Designing a nanobody against an AIG2-like family protein

The target is an AIG2-like family protein from Paracoccaceae: MHYFAYGNLMDIDLMQSSCPSARPVAVARLDGYELRFVKCTDTAHGGCTLIEDPAAVTWGVHYEMSEQDRAALDDSAGVKERRWALKPVVVKGLDGNDYQTVTYYIPDDRGPHKPTDSYVGPIYKGAEALNLPADYRNRLRTIIDEALATGA

The starting nanobody, numbered sequentially along its chain: QVQLVESGGGLVQAGGSLRLSCAASRRLSSLYVMAWFRQAPGKEREFVAKILIGSGSTTYGDSVKGRFTISRDKGKNTVYLQMDSLKPEDTAVYYCAAKDITYFLVDSDEYDYWGQGTQVTVSS

Computed backbone of the complex, before any changes:
Amino acid sequence: MHYFAYGNLMDIDLMQSSCPSARPVAVARLDGYELRFVKCTDTAHGGCTLIEDPAAVTWGVHYEMSEQDRAALDDSAGVKERRWALKPVVVKGLDGNDYQTVTYYIPDDRGPHKPTDSYVGPIYKGAEALNLPADYRNRLRTIIDEALATGA
Amino acid sequence: QVQLVESGGGLVQAGGSLRLSCAASRRLSSLYVMAWFRQAPGKEREFVAKILIGSGSTTYGDSVKGRFTISRDKGKNTVYLQMDSLKPEDTAVYYCAAKDITYFLVDSDEYDYWGQGTQVTVSS
Repeated sequence: MHYFAYGNLMDIDLMQSSCPSARPVAVARLDGYELRFVKCTDTAHGGCTLIEDPAAVTWGVHYEMSEQDRAALDDSAGVKERRWALKPVVVKGLDGNDYQTVTYYIPDDRGPHKPTDSYVGPIYKGAEALNLPADYRNRLRTIIDEALATGA
Repeated sequence: QVQLVESGGGLVQAGGSLRLSCAASRRLSSLYVMAWFRQAPGKEREFVAKILIGSGSTTYGDSVKGRFTISRDKGKNTVYLQMDSLKPEDTAVYYCAAKDITYFLVDSDEYDYWGQGTQVTVSS
């Protein structure tokens, strides 16, 4: 089972703590989407989503994992409650391969979400450990700083 | 499900120290964050301290910085709150809370598990 992580699951240690079978396959990019922080259907909750932006690129990591771990990940994302939904995507690996994979997005965007430091820490840890491109890491910091400045 | 049990509360004079314990019914590696909150009568619940179980990274509320220390002992499935230089305004019920590692994708200030609380009373 495949999964593309662009948020806090870029922290491989965190991912493997929840999904022990998860293995990073490639650092990859998703063209035409930008990361945002939004509230989900239950406005007390939120997290990372993707919005369409033809000029944007979102970087992350493509994982392989067991069916059991992928089902557990869907449950933790609240897919049944439509907090997140699955999106089929093609990501371009730094290894030169294209990967047909899936990722999460928030189908019912309920406005800007101010992320907690517990949510942001793994994003920065993952981006650093994966050695994501420097211009993207700068863009990611701008996105996070703007989200942290949002009044809740 | 995870049960959290606080202990170590009591009556202490101002300037004194207490160590609170929060024992979890499951391995700490199955939890993402553990935290302490407190609530005095007639006041809203206040964040005290938290620890990311994996990294050990800690965060403190402004009113307790430099006086309180949160720590973990994975072998005992326990998180501690060392409270030094206690003041009468630290008088409250102290609650342990935890966020399950399986729910880390959903961000909020909410915690999945809560203890029953332990009373700390600081006399002048």

All structures and binding effects described here are computed predictions, not measurements.

What does T102N do in the binder's CDR3? Prediction: binding stays about the same. Threonine only grazes target S76, and asparagine only grazes S18 and S76, so one marginal polar contact replaces another. The starting sequence remains the working design.

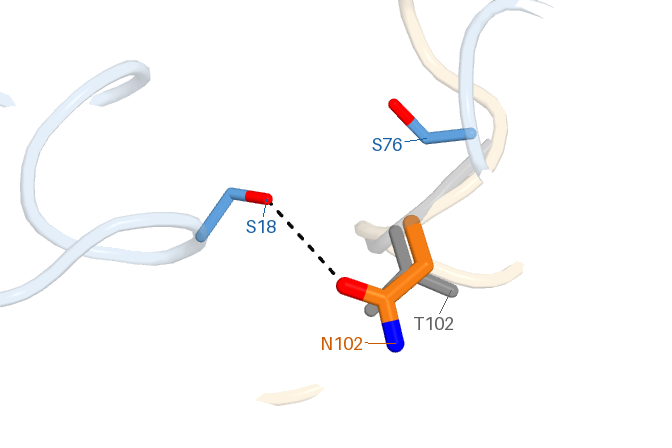
T102N beside target S18 and S76, with the old side chain gray, the new one orange and target residues blue. Dashes in these pictures mark polar contacts in a single prediction; only those that persist from model to model count as bonds in the text.

How does V33R/D107E, in CDR1 and CDR3, fare? Prediction: binding weakens, though the variant's pose is uncertain. Binder V33 has no steady contact, but D107 hydrogen-bonds to target G46, H113 and T116 and rests against Y119. The longer glutamate may not fit that network, or arginine may disturb the binder. Neither is kept.

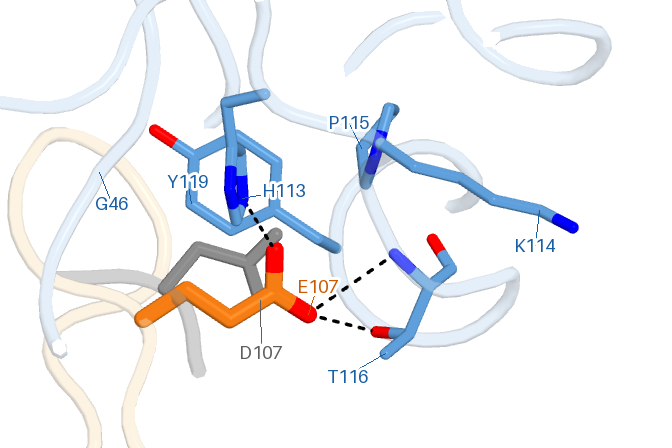
D107E with target G46, H113, T116 and Y119.

What about L105W in CDR3? Prediction: it weakens binding, with no reliable pose to inspect. Leucine sits among target L9, L73, A77 and Y104, its backbone hydrogen-bonded to Y119. Tryptophan is plausibly too bulky for this hydrophobic pocket, and leucine stays.

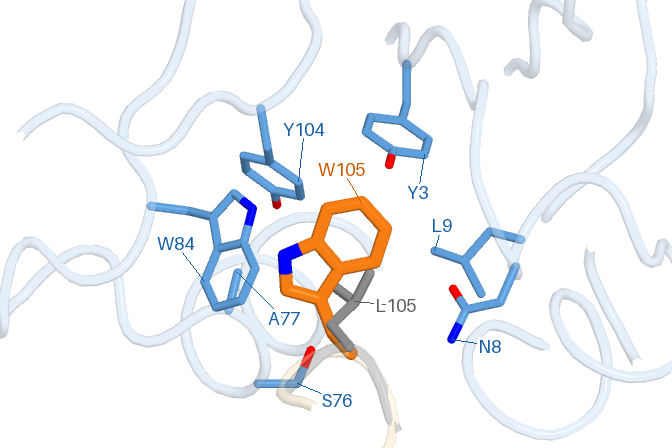
L105W among target L9, A77, W84 and Y104.

What happens with G54Y in CDR2? Prediction: binding strengthens greatly. Glycine makes no steady contact, whereas tyrosine hydrogen-bonds to target D11 and lies against D11, D13 and L14. This new patch apparently outweighs the loss of two contacts, binder I101 with target S17 and binder E110 with target H45. G54Y enters the working design.

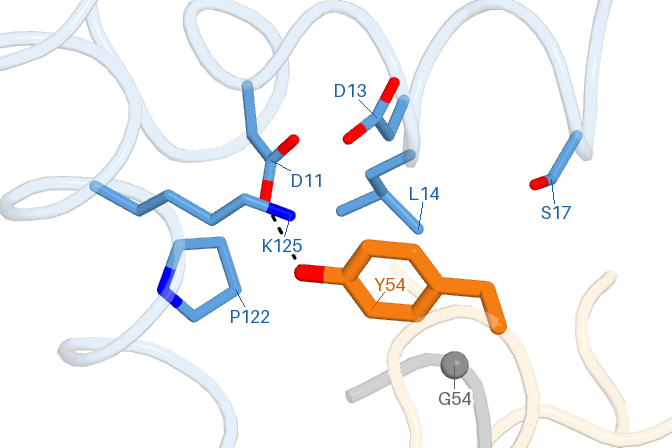
G54Y near target D11, D13 and L14.

How does L105P compare? Prediction: binding is much weaker. Proline keeps the backbone bond to target Y119 and touches L73, S76 and A77, but leaves L9 and Y104. Binder K50 also loses its bond to target S118. The compact ring probably underfills the pocket and may constrain the loop, so leucine remains.

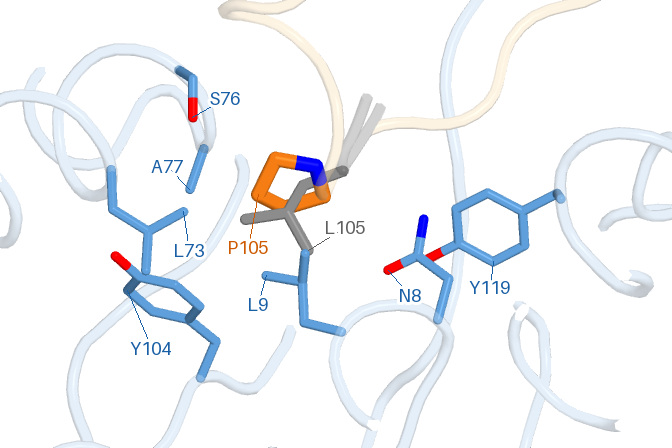
L105P with target L9, L73, S76, A77 and Y104.

What follows from V106A/D109H in CDR3? Prediction: the pair strengthens binding. Alanine keeps valine's contacts with target H45 and W84 but gives up R83. Where aspartate only brushed target T116, histidine rests on it and hydrogen-bonds to the K114 backbone. Binder S108 gains a bond to the target's A44 backbone. The added bonds may explain the gain, though neither mutation can be credited alone. Both are carried forward.

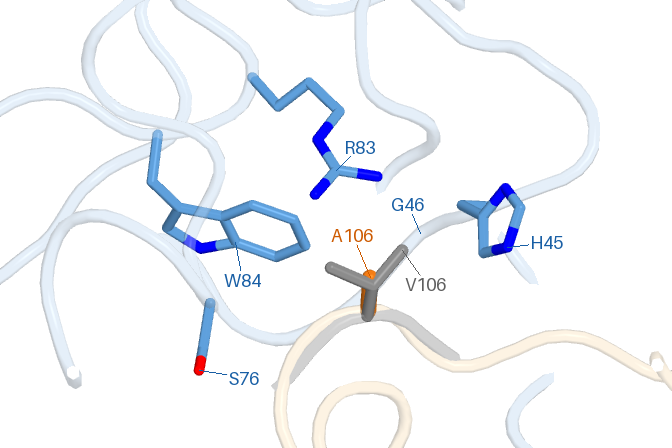
V106A near target H45, R83 and W84.

What is the effect of Y54D? Prediction: binding weakens sharply. Tyrosine bonds to target D11 and, in the working design, covers D11, D13, L14 and P122; aspartate merely grazes D13. Losing the ring likely costs most, and nearby acidic residues may repel the new charge. Binder T102 gains a backbone bond to target S76, but tyrosine is retained.

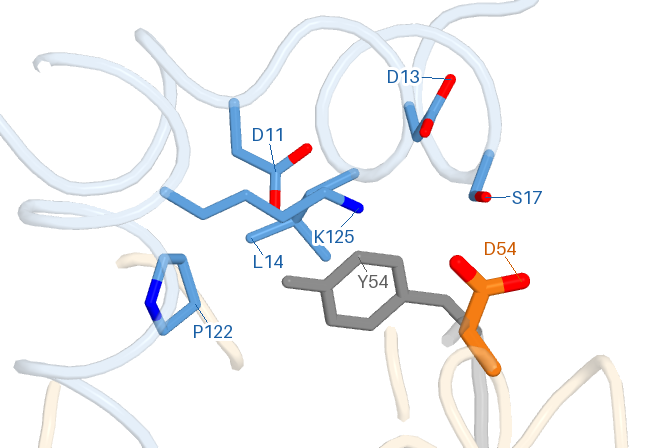
Y54D with target D11, D13, L14 and P122.

And L52F/T102I, in CDR2 and CDR3? Prediction: a large weakening of binding. Phenylalanine contacts target S118 as leucine does, while isoleucine only skims target S76, on which threonine now rests. These small differences do not explain so large a loss. Both mutations are dropped.

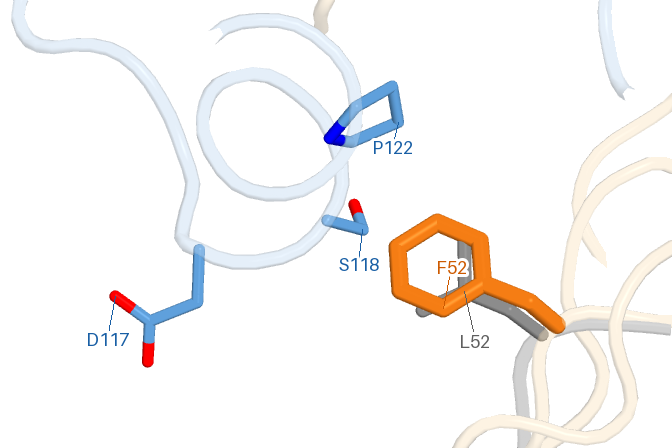
L52F beside target D117, S118 and P122.

Where does L105M/D107T lead? Prediction: to far weaker binding. Methionine stays in the pocket, trading target L73 for Y104. Threonine keeps the backbone bond to target G46 and the contact with Y119, but loses aspartate's bonds to H113 and T116. Binder K50's bond to target S118 also disappears. The broken polar network is a likely cause, although methionine may contribute. The working design stands.

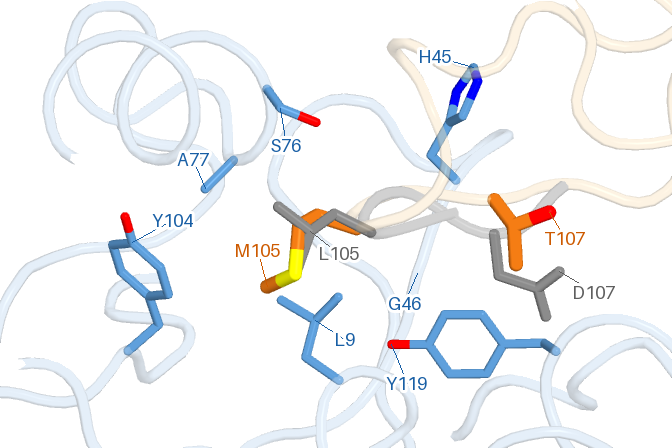
L105M/D107T with target L9, G46, A77, Y104 and Y119.

What does Y54L bring? Prediction: it greatly weakens binding. Leucine touches only target S17, giving up tyrosine's bond to D11 and its broad contact patch. Hydrophobicity alone seems unable to replace a long ring with a polar tip, so tyrosine stays.

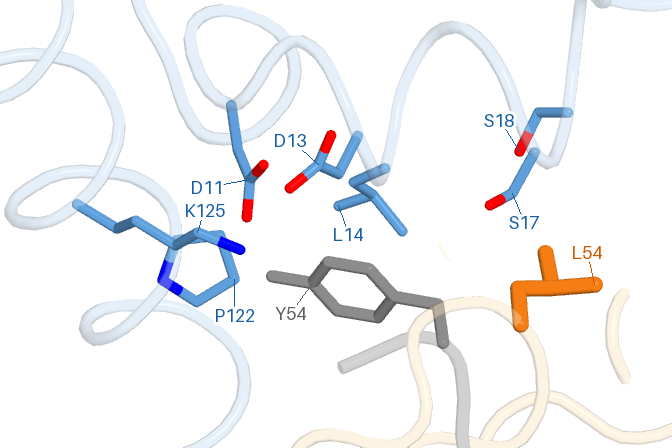
Y54L near target D11, L14 and S17.

How about Y32F/Y54S, in CDR1 and CDR2? Prediction: binding falls steeply. Phenylalanine still contacts target L14 and S118 but lacks the hydroxyl that bonds to the S118 backbone. Serine retains only target L14, its hydroxyl presumably too close to the main chain to reach D11. Either loss could matter, and both tyrosines are kept.

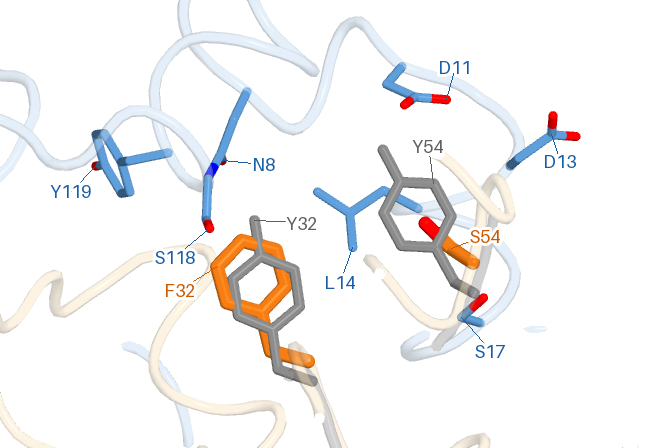
Y32F/Y54S with target D11, L14 and S118.

What comes of K50R/F104V, in CDR2 and CDR3? Prediction: stronger binding. Arginine preserves lysine's salt bridge to target D117 and hydrogen bond to S118. Valine keeps the backbone bond to target N8 and the contact with L14, while shedding L9, S18 and L73. The contacts do not explain the gain or show which mutation supplies it. Both join the working design.

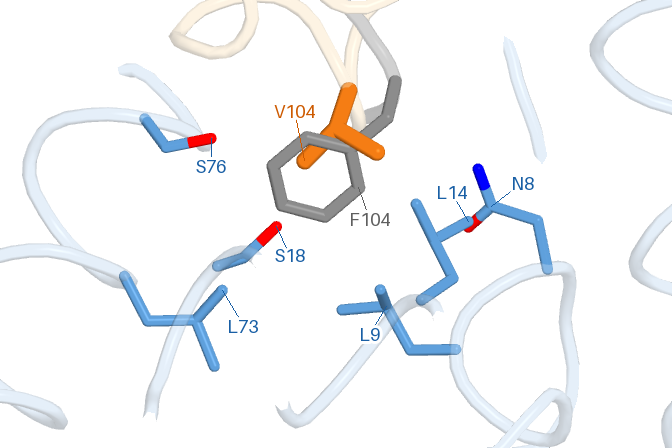
F104V among target N8, L9, L14, S18 and L73.

What does Y32F/L52Y change? Prediction: binding weakens. Binder residue 32 loses both target L14 and its bond to the S118 backbone. The new Y52 bonds to that backbone instead and reaches target P122. Binder L31 gains target S17 and binder K99 bonds to target T116 and S118, while binder S108 loses its bond to target A44. The new contacts apparently do not repay the lost ones, and the pair is set aside.

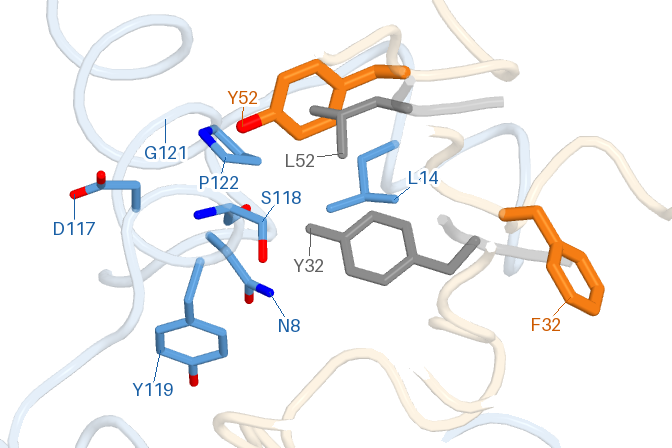
Y32F/L52Y near target L14, S118 and P122.

How does K99Q/L105V in CDR3 perform? Prediction: binding is greatly weakened. Lysine only grazes target T116, and glutamine has no steady partner. Valine keeps target A77, Y104 and the Y119 bond and adds W84, but no longer reaches L9 or L73. Binder Y54 also stops resting on target D11. A poorly filled pocket is a plausible cause, though the mutations are not separated. Neither is adopted.

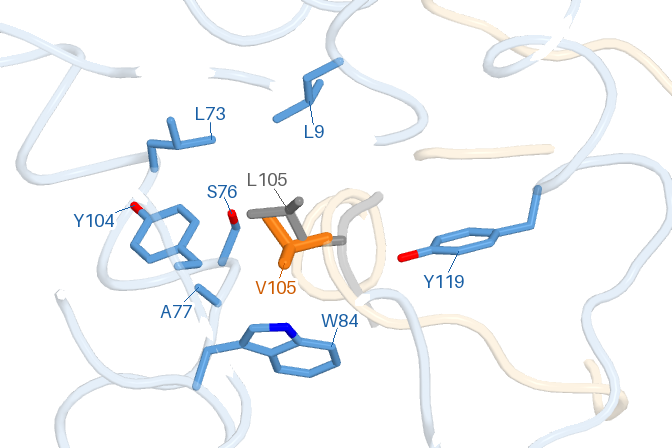
L105V with target L9, L73, A77, W84 and Y104.

What about R50K/D107M? Prediction: much weaker binding. Lysine holds the salt bridge to target D117 but loses the S118 bond. Methionine keeps target G46 and Y119 yet forms none of aspartate's bonds to H113 and T116. Binder Y32 gains contact with target S118, while binder S108 loses its bond to target A44. Missing hydrogen bonds probably account for the drop, and the working design is unchanged.

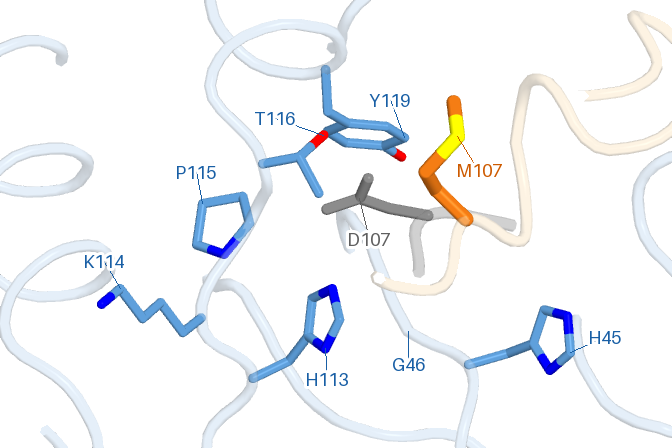
D107M with target G46, H113, T116 and Y119.

What happens with Y32R/H109F? Prediction: the pair strongly weakens binding. Arginine abandons tyrosine's hold on target L14 and S118, only brushing N8 and Y119. Phenylalanine lies against target K114 and T116 but cannot make histidine's hydrogen bond. Binder V104 gains contact with target L9 and a backbone bond to S76, seemingly too little to compensate. Both mutations are discarded.

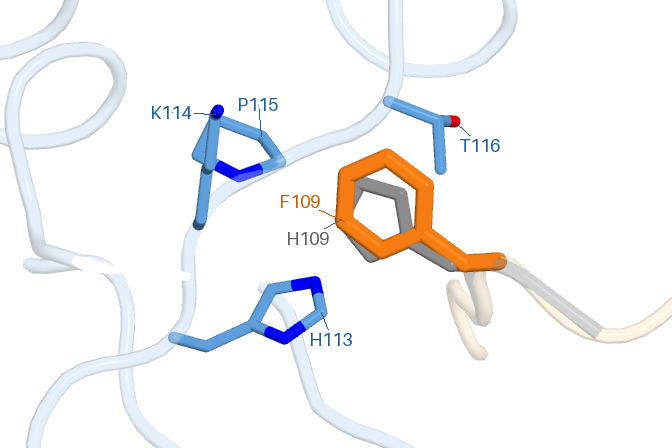
H109F beside target K114 and T116.

How does L52F/S55K in CDR2 turn out? Prediction: it weakens binding. Phenylalanine adds target P122 to leucine's contact with S118. Serine grazes target K125, and lysine grazes both K125 and D11. Like charges or crowding might be responsible, but the contacts give no clear reason. The pair is not kept.

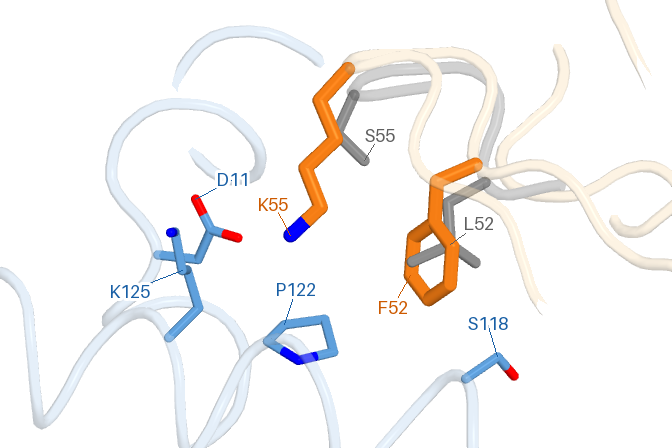
L52F/S55K near target D11, S118, P122 and K125.

What is the result of R50A/E110V, in CDR2 and CDR3? Prediction: binding weakens greatly, and the variant's placement is doubtful. Alanine cannot reproduce arginine's salt bridge to target D117 or its bond to S118, while binder E110 only skims target A44. The lost salt bridge is therefore the likelier cause, though this is unproven. The working design stays.

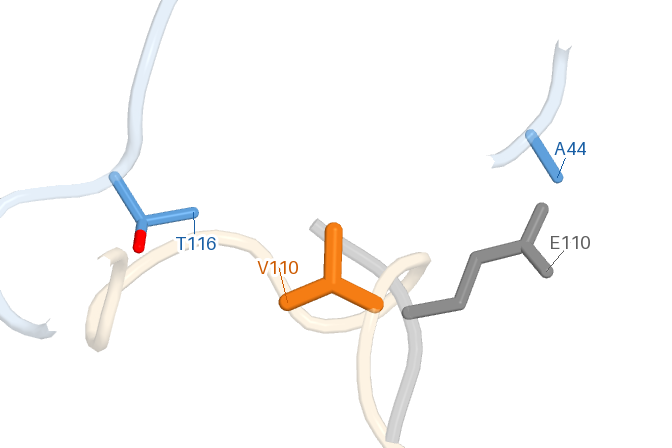
E110V near target A44 and T116, with the variant laid onto the working design's pose.

The best design overall carries K50R/G54Y/F104V/V106A/D109H. It has a confidently modelled interface and is predicted to bind far more strongly than the start.

Its sequence: QVQLVESGGGLVQAGGSLRLSCAASRRLSSLYVMAWFRQAPGKEREFVARILIYSGSTTYGDSVKGRFTISRDKGKNTVYLQMDSLKPEDTAVYYCAAKDITYVLADSHEYDYWGQGTQVTVSS

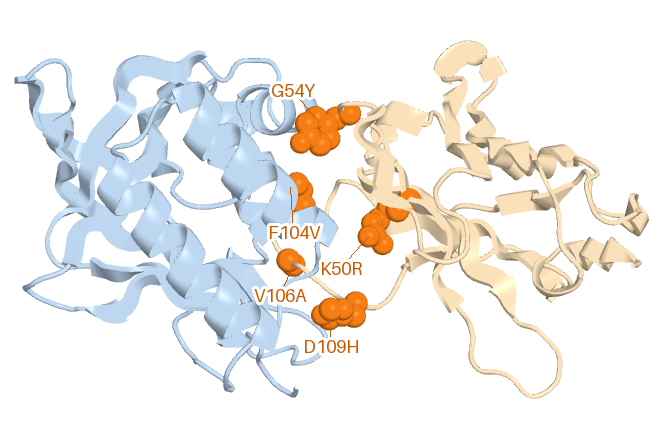
The final complex, with the target pale blue, the binder pale orange and side chains that differ from the start as orange spheres.

What does this target want from a binder? The predictions most clearly favor tyrosine at binder position 54, reaching target D11 while covering D13 and L14, and leucine at 105, fitting the pocket of target L9, L73, A77 and Y104. Glycine, aspartate and leucine fare much worse at 54, while tryptophan and proline both fall short at 105.

Paired mutations give less direct evidence for the rest. They favor aspartate at binder 107 for target H113 and T116, a positive side chain at 50 for target D117, and tyrosine at 32 for target L14 and the S118 backbone. Arginine at 50 with valine at 104 is favored as a pair, as is alanine at 106 with histidine at 109, which bonds to the target's K114 backbone. The predictions argue against removing these polar anchors or resizing the side chain at 105, and no variant with an aromatic residue at 52 improves on the working design.